The starting design was a 91-residue minibinder set against a DUF4258 domain-containing protein from Chloroflexota. Structures and mutational effects alike came from computation and interface scoring, with nothing measured by experiment.

Target sequence: MTWEEIKLQVSNEAKQLLEERHILEDEVRQVIHHAETEGEKLYLPDENRYLAKLGIGKATFYVEYSIEDGNYIVRSAYAHKAEIKG

Starting binder: GIKKENYNIPVKKSKSLKKLIKDKNLRLIRAFALPVSEDEDDDNYLVGVELEPKDEGSDDYYHLQKEVDEDEVPEVEVDPDDFTIWRRVNQ

In silico complex, binder last:
């Protein structure tokens, strides 16, 4: 499965958040795909909620998501410059 | 303006956080304050800590974070009772 095949569910509220933070849905797909393929993700105990990150270009992208019936529900996302010390 | 991200910053630790670190034999490996976006109109930051186990072979990792306003960042005390606690997915 390629990252392009990740099925996202993005509410109007989540779409607005992504637009405000300048995060593309394709970047979200890449973060989730990496997390699911490599097992590099964190979770909230007793909740259907995961946190993953991936460096894309000059930024690190974080995605909070849930999984339902093969769909990935975007809960939140944020991004900052790559992990460098100031 | 220009938003800054910081790792290994000094943070205030609550009694609850100190207890967690002691009880689980953890090492603080990062303390951070990161903007949630590069957009100058978004004043929110993620503040938190990453804790790893000192015990060899343990997978008892803790990532605490909370989203706060920029002007709250200097005042933030990291507290497991108030922060979201993300854990490593066990295999």
């Amino acid at each position: 499965m390629t990252w392009e095949e990740i099925k996202l569910q993005v509410s109007n509220e989540a779409k607005q958040l992504l637009e405000e933070r300048h995060i593309l849905e394709d970047e979200v797909r890449q973060v989730i795909h990496h997390a699911e393929t490599e097992g590099e993700k964190l979770y909230l105990p007793d909740e259907n909620r995961y946190l993953a990150k991936l460096g894309i270009g000059k930024a690190t992208f974080y995605v909070e998501y849930s999984i339902e019936d093969g769909n990935y529900i975007v809960r939140s996302a944020y991004a900052h410059k790559a992990e460098i010390k100031g | 303006g220009i938003k800054k991200e910081n790792y290994n910053i000094p943070v205030k630790k609550s009694k609850s956080l100190k207890k967690l670190i002691k009880d689980k034999n953890l090492r603080l490996i990062r303390a951070f304050a990161l903007p949630v976006s590069e957009d100058e109109d978004d004043d929110n930051y993620l503040v938190g800590v990453e804790l790893e186990p000192k015990d060899e072979g343990s997978d008892d990792y803790y990532h605490l974070q909370k989203e706060v306003d920029e002007d709250e960042v200097p005042e933030v005390e990291v507290d497991p009772d108030d922060f979201t606690i993300w854990r490593r997915v066990n295999q």

The binder rested on two patches. At one, its Trp86 lay against target Leu42, Tyr43, Leu44, Arg49, Tyr50, Leu51 and Glu64, with binder Arg87 and Val89 alongside. At the other, binder Leu34 and Pro35 touched target His80, the backbone of binder Val36 and Ser37 paired with target Ala79, and binder Leu46 and Gln65 met target Tyr78. Binder Asp42 and Glu67 formed salt bridges with target Arg21.

Each step mutated the parent sequence, the best binder up to that point, and was compared with it. Only a variant that ranked higher was carried forward.

## Step 1: Positions 74 and 86

Pro74Phe with Trp86Phe ranked far lower. No reliable pose emerged. Binder Pro74, in a helix, had made no lasting target contact, whereas Trp86 had covered the patch around target Leu44 and Leu51. The smaller ring may have covered it poorly, or replacing proline may have disturbed the fold.

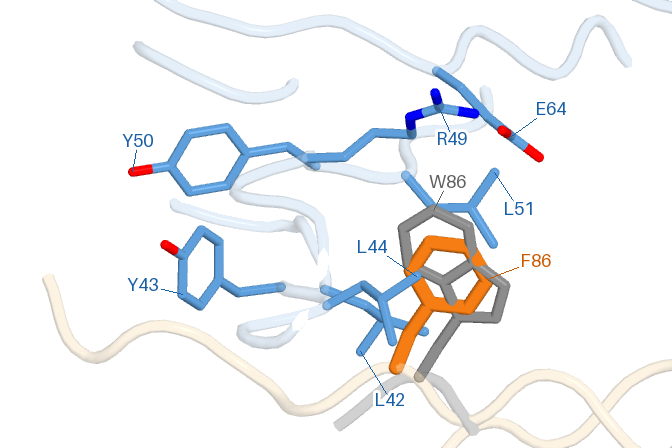
Trp86Phe beside target Leu42, Tyr43, Leu44 and Leu51, with the old side chain gray, the new one orange and target residues blue. Dashes in these pictures mark polar contacts in a single prediction; the text goes by what most predictions agree on, which may be fewer bonds.

## Step 2: Positions 61, 67 and 87

Tyr61Leu, Glu67Ser and Arg87Leu together gave a large predicted loss. The binder could not be placed with confidence. Its Tyr61 had touched target Leu42, its Glu67 had paired with target Arg21, and its Arg87 had lain along target Tyr43 and Pro45. Shortening all three plausibly removed support from both patches.

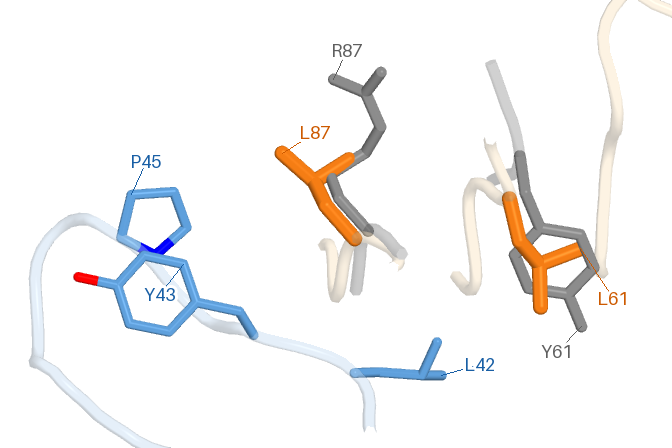
Arg87Leu and Tyr61Leu near target Leu42, Tyr43 and Pro45.

## Step 3: Positions 30 and 34

With Arg30Met and Leu34Gln, both in the first strand, predicted affinity decreased. The binder shifted: its Met30 reached target His80, while Gln34 lay against target Tyr78 instead of His80. Binder Val36 lost its backbone bond to target Ala79, which the new contacts apparently did not repay.

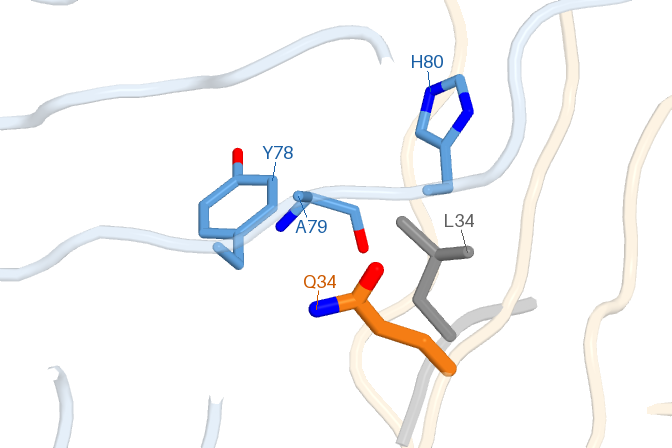
Leu34Gln near target Tyr78, Ala79 and His80, with the old binder laid onto the new pose.

## Step 4: Positions 46, 86 and 89

The combination of Leu46Met, Trp86Phe and Val89Gln was inferior by the score. Binder Met46 still met target Tyr78, but Phe86 fell short of target Arg49, and Gln89 kept only target Tyr43, losing Lys41, Leu42 and Tyr50. A smaller ring and a polar replacement for valine probably thinned the nonpolar packing.

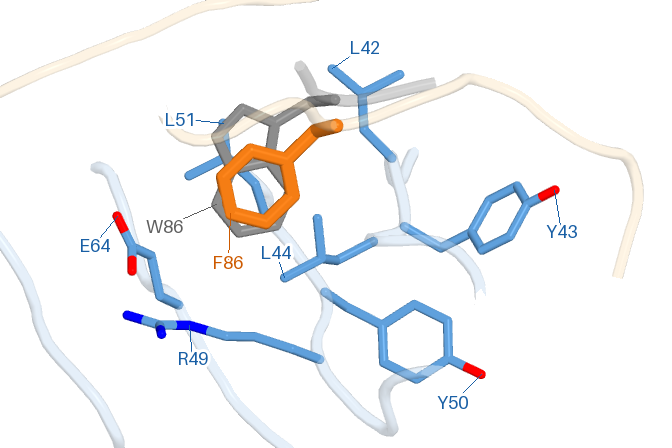
Trp86Phe among target Leu42, Tyr43, Leu44, Arg49 and Leu51.

## Step 5: Positions 34 and 65

Leu34Ile and Gln65Thr were jointly predicted to be harmful. Binder Ile34 touched both target Tyr78 and His80, but Thr65 seemed too short for the hydrogen bond that glutamine had made to Tyr78. The pose moved, and binder Val36 and Ser37 lost their backbone pairing with target Ala79.

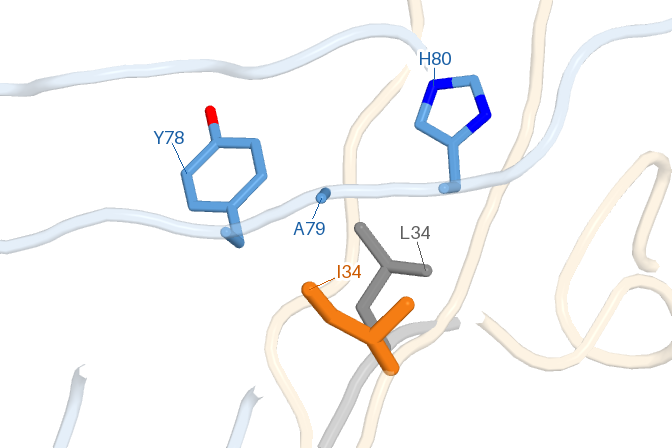
Leu34Ile near target Tyr78, Ala79 and His80, with the old binder superposed on the new pose.

## Step 6: Position 30

Arg30Lys was predicted to be harmless, ranking about level with the parent sequence. The binder's arginine had no persistent partner, and lysine kept the positive charge, now close to target Lys53. Neither that like-charge approach nor the loss of a hydrogen bond from binder Glu38 to target Lys81 mattered appreciably. The mutation was not retained.

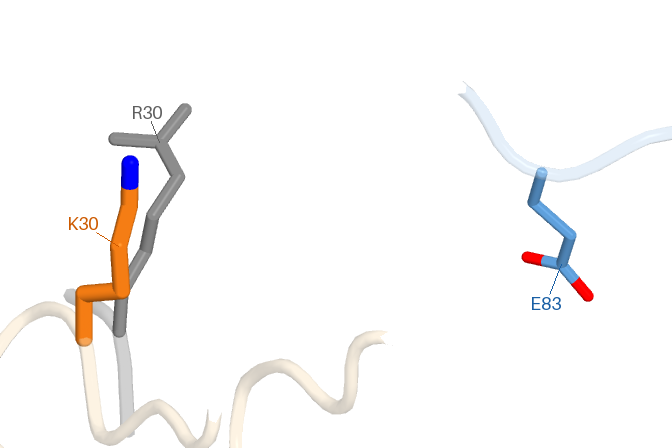
Arg30Lys with target Glu83.

## Step 7: Positions 5, 30 and 86

Glu5Ala, Arg30Glu and Trp86Phe ranked lower as a set. Binder position 5 lost its faint contact near target Lys81, while Glu30 hydrogen-bonded to target Tyr62 and His80 in a shifted pose. Binder Phe86 missed target Arg49, Tyr50 and Glu64, and Val36 parted from target Ala79. The added polar bonds seemingly could not offset these losses.

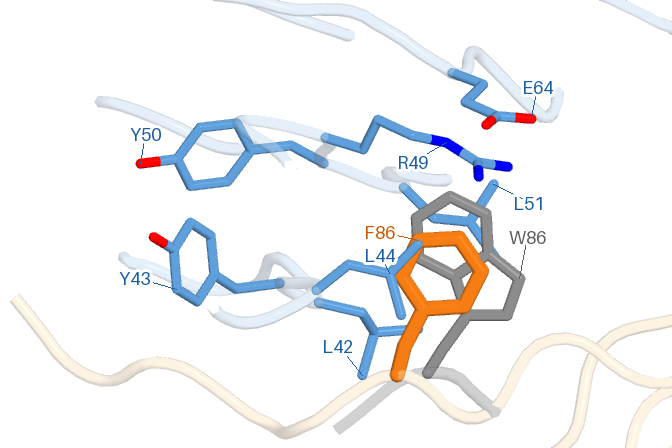
Trp86Phe with target Leu44, Arg49, Tyr50, Leu51 and Glu64.

## Step 8: Positions 30 and 87

Pairing Arg30Leu with Arg87Ser sharply decreased predicted affinity. The model found no dependable arrangement. Binder Arg30 had lacked a steady contact, so suspicion fell more on Arg87, whose long side chain could lie along target Tyr43 and Pro45 as serine could not. The two mutations were not separated, however.

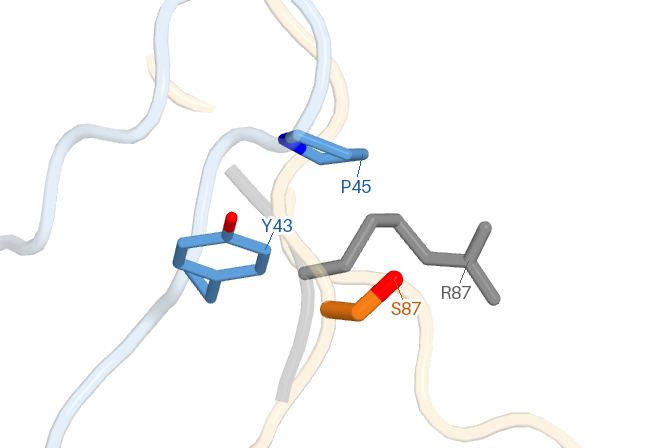
Arg87Ser beside target Tyr43 and Pro45.

## Step 9: Positions 34, 38 and 87

Leu34Thr, Glu38Ala and Arg87Gln produced a predicted loss. The binder moved, its Thr34 trading target His80 for Tyr78 and its Ala38 leaving target Lys81 for Glu20. Binder Gln87 preserved the backbone bond to target Tyr43 but lost the packing on Tyr43 and Pro45, suggesting that this bond alone did not replace arginine's contribution.

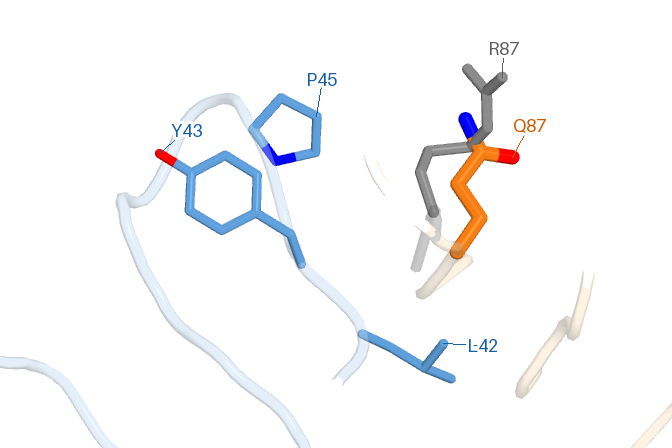
Arg87Gln near target Leu42, Tyr43 and Pro45.

## Step 10: Positions 5, 46 and 87

The variant carrying Glu5Lys, Leu46Lys and Arg87Met was greatly inferior by the score. Its placement was uncertain, leaving only the old contacts as clues. Binder position 5 turned positive near target Lys81, a charge replaced the leucine against target Tyr78, and the arginine on target Tyr43 was removed. Any of these could have contributed.

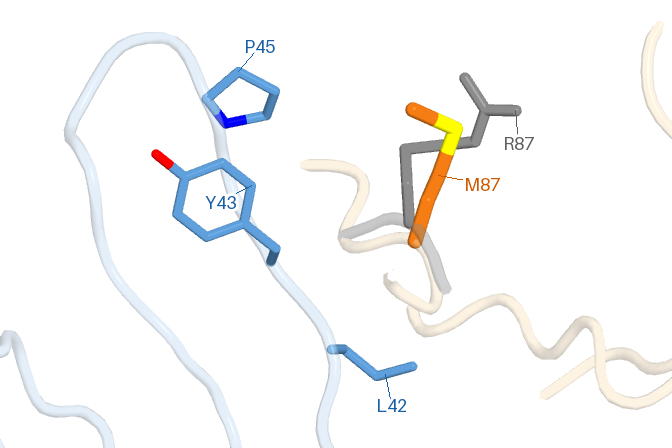
Arg87Met alongside target Leu42, Tyr43 and Pro45.

## Step 11: Positions 8, 84 and 90

Asn8Ile, Thr84Lys and Asn90Pro together ranked higher. Binder Lys84, in the fourth strand, kept threonine's contact with target Leu44 and added a salt bridge to target Glu64, despite the nearby positive Arg49. Binder Pro90 settled against target Tyr43, where asparagine had made no stable contact, while Ile8 found no partner. The charge pair and ring packing were plausible sources of the gain, and all three mutations entered the parent sequence.

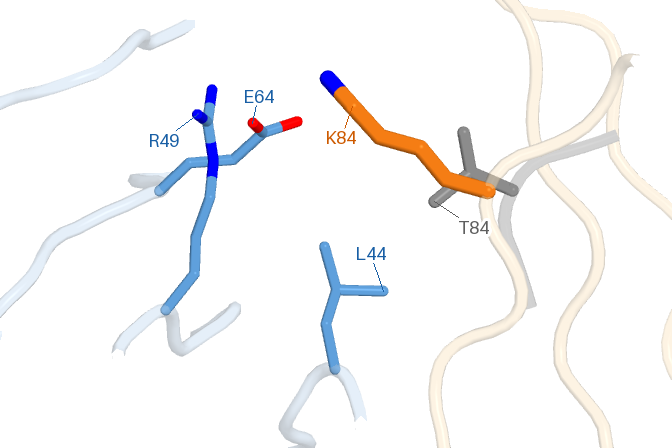
Thr84Lys with target Leu44, Arg49 and Glu64.

## Step 12: Position 48

Gly48Asn, alone, increased predicted affinity and was carried forward. Neither residue at this second-strand position held a target contact, so the effect appeared indirect. The binder's N-terminus now engaged: Gly1 hydrogen-bonded to target His22, and Ile2 nestled against target Ala59 and Ala79. Binder Val36 and Glu67 lost their contacts with target Arg21. The contacts did not reveal how asparagine caused this rearrangement.

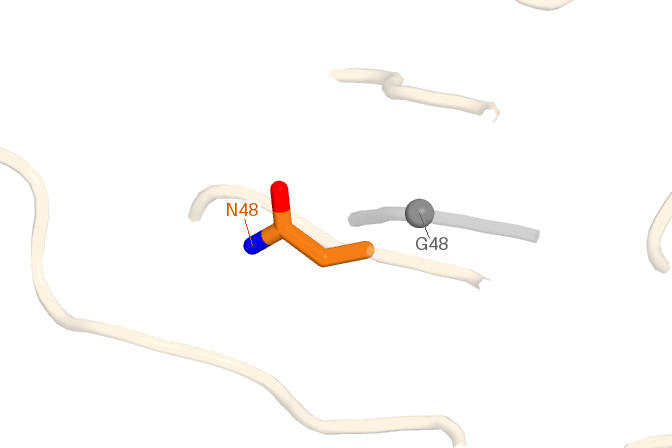
Gly48Asn, with no target residue close enough to be drawn.

## Step 13: Positions 3, 46 and 87

Lys3Tyr, Leu46Arg and Arg87His were predicted to be harmful in combination. Binder Tyr3 only grazed target Lys81, losing a backbone hydrogen bond, and Gly1 and Ile2 lost their new contacts. Binder Arg46 stayed on target Tyr78 and paired with Glu64, but approached the positive Arg21. Binder His87 kept the backbone bond to target Tyr43 without packing on it. The added salt bridge apparently counted for less than these costs.

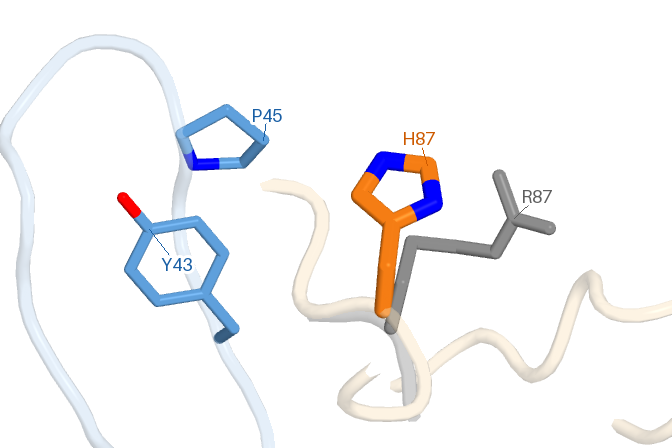
Arg87His next to target Tyr43 and Pro45.

## Step 14: Positions 5, 32 and 50

Glu5Ile, Phe32Thr and Glu50His ranked much lower. In the parent sequence, binder Glu5 now formed salt bridges with target Lys81 and Lys85, which isoleucine could not do. Binder Thr32 lost phenylalanine's contact with target Ile84, and His50 exchanged a salt bridge to target Lys53 for contacts with Tyr62 and Tyr78. Removing both acids probably weakened the match to these lysines, and the binder's N-terminal contacts also went.

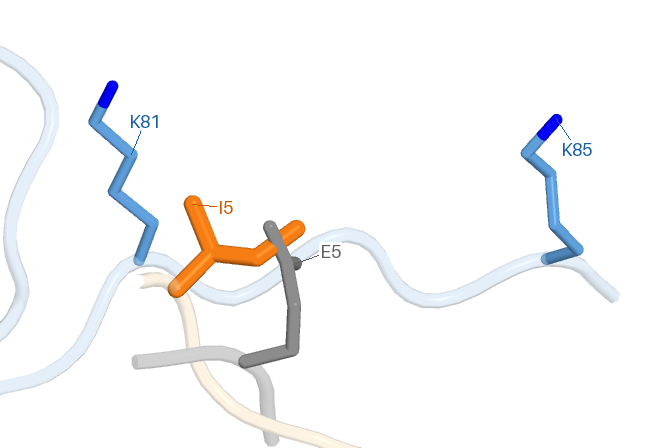
Glu5Ile near target Lys81 and Lys85.

## Step 15: Positions 5 and 65

Glu5Arg with Gln65Val brought a steep predicted loss. No trustworthy pose remained. Arginine at binder position 5 would be expected to repel target Lys81 and Lys85, and valine at 65 could not supply the side-chain hydrogen bond to target Tyr78.

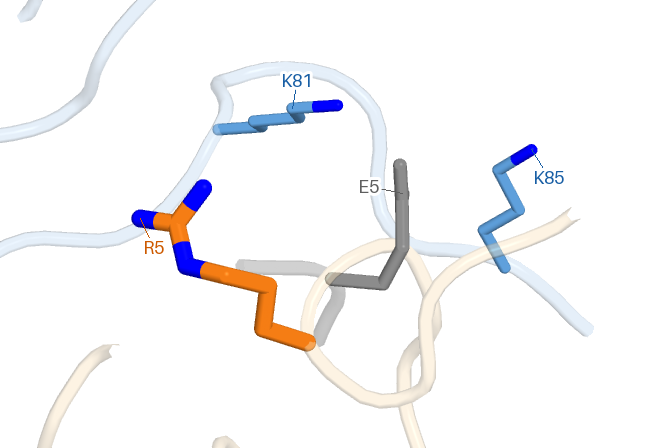
Glu5Arg near target Lys81 and Lys85, with the variant laid onto the earlier design's pose.

## Step 16: Positions 5, 84 and 89

After Glu5Lys, Lys84Phe and Val89Trp, predicted affinity decreased greatly. Binder Lys5 lost the salt bridges, Phe84 scarcely reached target Leu44, and the Gly1 and Ile2 contacts disappeared. Binder Trp89 gained a backbone bond to target Lys41 but lost Leu42. Larger aromatic residues thus brought no broader packing, and the charge reversal may again have unsettled the N-terminus.

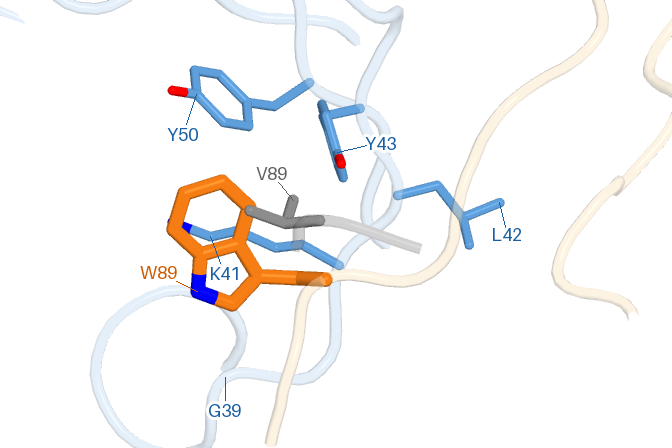
Val89Trp among target Lys41, Leu42, Tyr43 and Tyr50.

## Step 17: Positions 3 and 86

The Lys3Asp and Trp86Leu variant was inferior by the score. Binder Asp3 lost the backbone bond to target Lys81, despite its complementary charge, and the N-terminal contacts lapsed. Binder Leu86 retained only target Tyr43, Leu44 and Leu51. Like phenylalanine, leucine seemed too small to span the patch.

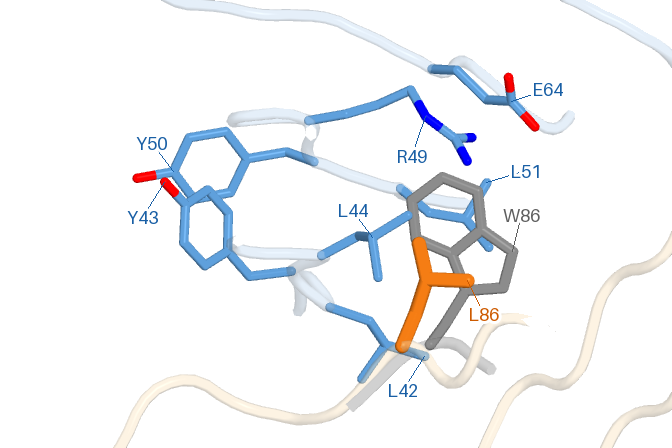
Trp86Leu with target Leu42, Tyr43, Leu44, Tyr50 and Leu51.

## Step 18: Positions 6 and 30

Asn6Val and Arg30His were together predicted to be helpful, and both were kept. Binder Val6 still rested on target His80, though asparagine's hydrogen bonds to target His80, Lys81 and Lys85 were gone. Binder Lys4 now paired its backbone with target Lys81, and Ser37 bonded to the backbone of target Glu20. Binder His30 made no lasting contact but removed a positive charge near target Lys53. That relief or the resettled N-terminus may have explained the gain.

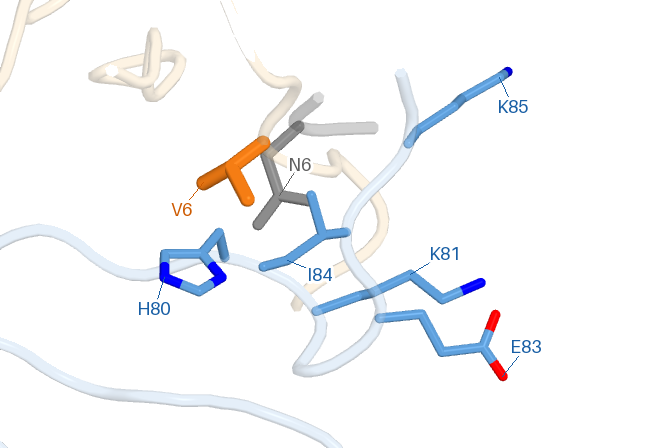
Asn6Val near target His80, Lys81, Ile84 and Lys85.

## What the predictions favored

The best design came from step 18 and carried Asn6Val, Asn8Ile, Arg30His, Gly48Asn, Thr84Lys and Asn90Pro. It ranked far higher than the start, with a confidently predicted interface.

Final binder: GIKKEVYIIPVKKSKSLKKLIKDKNLRLIHAFALPVSEDEDDDNYLVNVELEPKDEGSDDYYHLQKEVDEDEVPEVEVDPDDFKIWRRVPQ

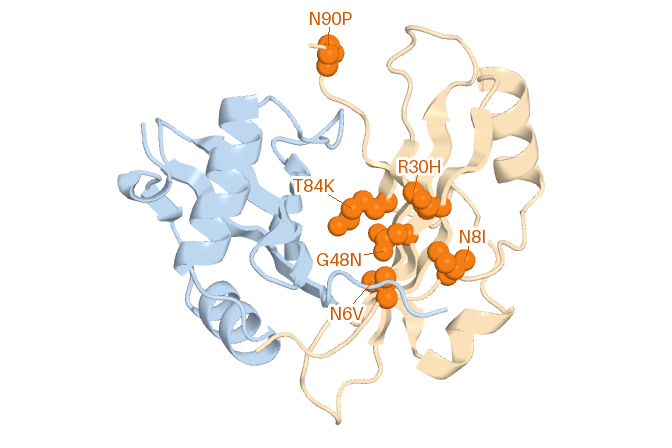
The final complex, with the target pale blue, the binder pale orange and side chains that differ from the start shown as orange spheres.

On the patch around target Leu42, Tyr43 and Leu44, the predictions favored a broad aromatic ring at binder position 86, a long arginine at 87, and compact nonpolar residues at 89 and 90. Lysine at binder position 84 could both pack on target Leu44 and reach Glu64.

Around target Tyr78 and His80, they favored leucines at binder positions 34 and 46, a glutamine long enough to hydrogen-bond at 65, and valine at 6. The binder's N-terminus contributed a nonpolar Ile2 against target Ala59, Phe61 and Ala79, and an acidic Glu5 beside target Lys81. Its engagement followed the introduction of binder Asn48, away from direct contact.

The predictions disfavored variants that shrank binder residue 86, replaced Arg87, shortened Gln65, put a positive charge at 5 or 46, or dislodged the N-terminus. Because those mutations always came with others, the advice rested on recurring patterns rather than isolated effects.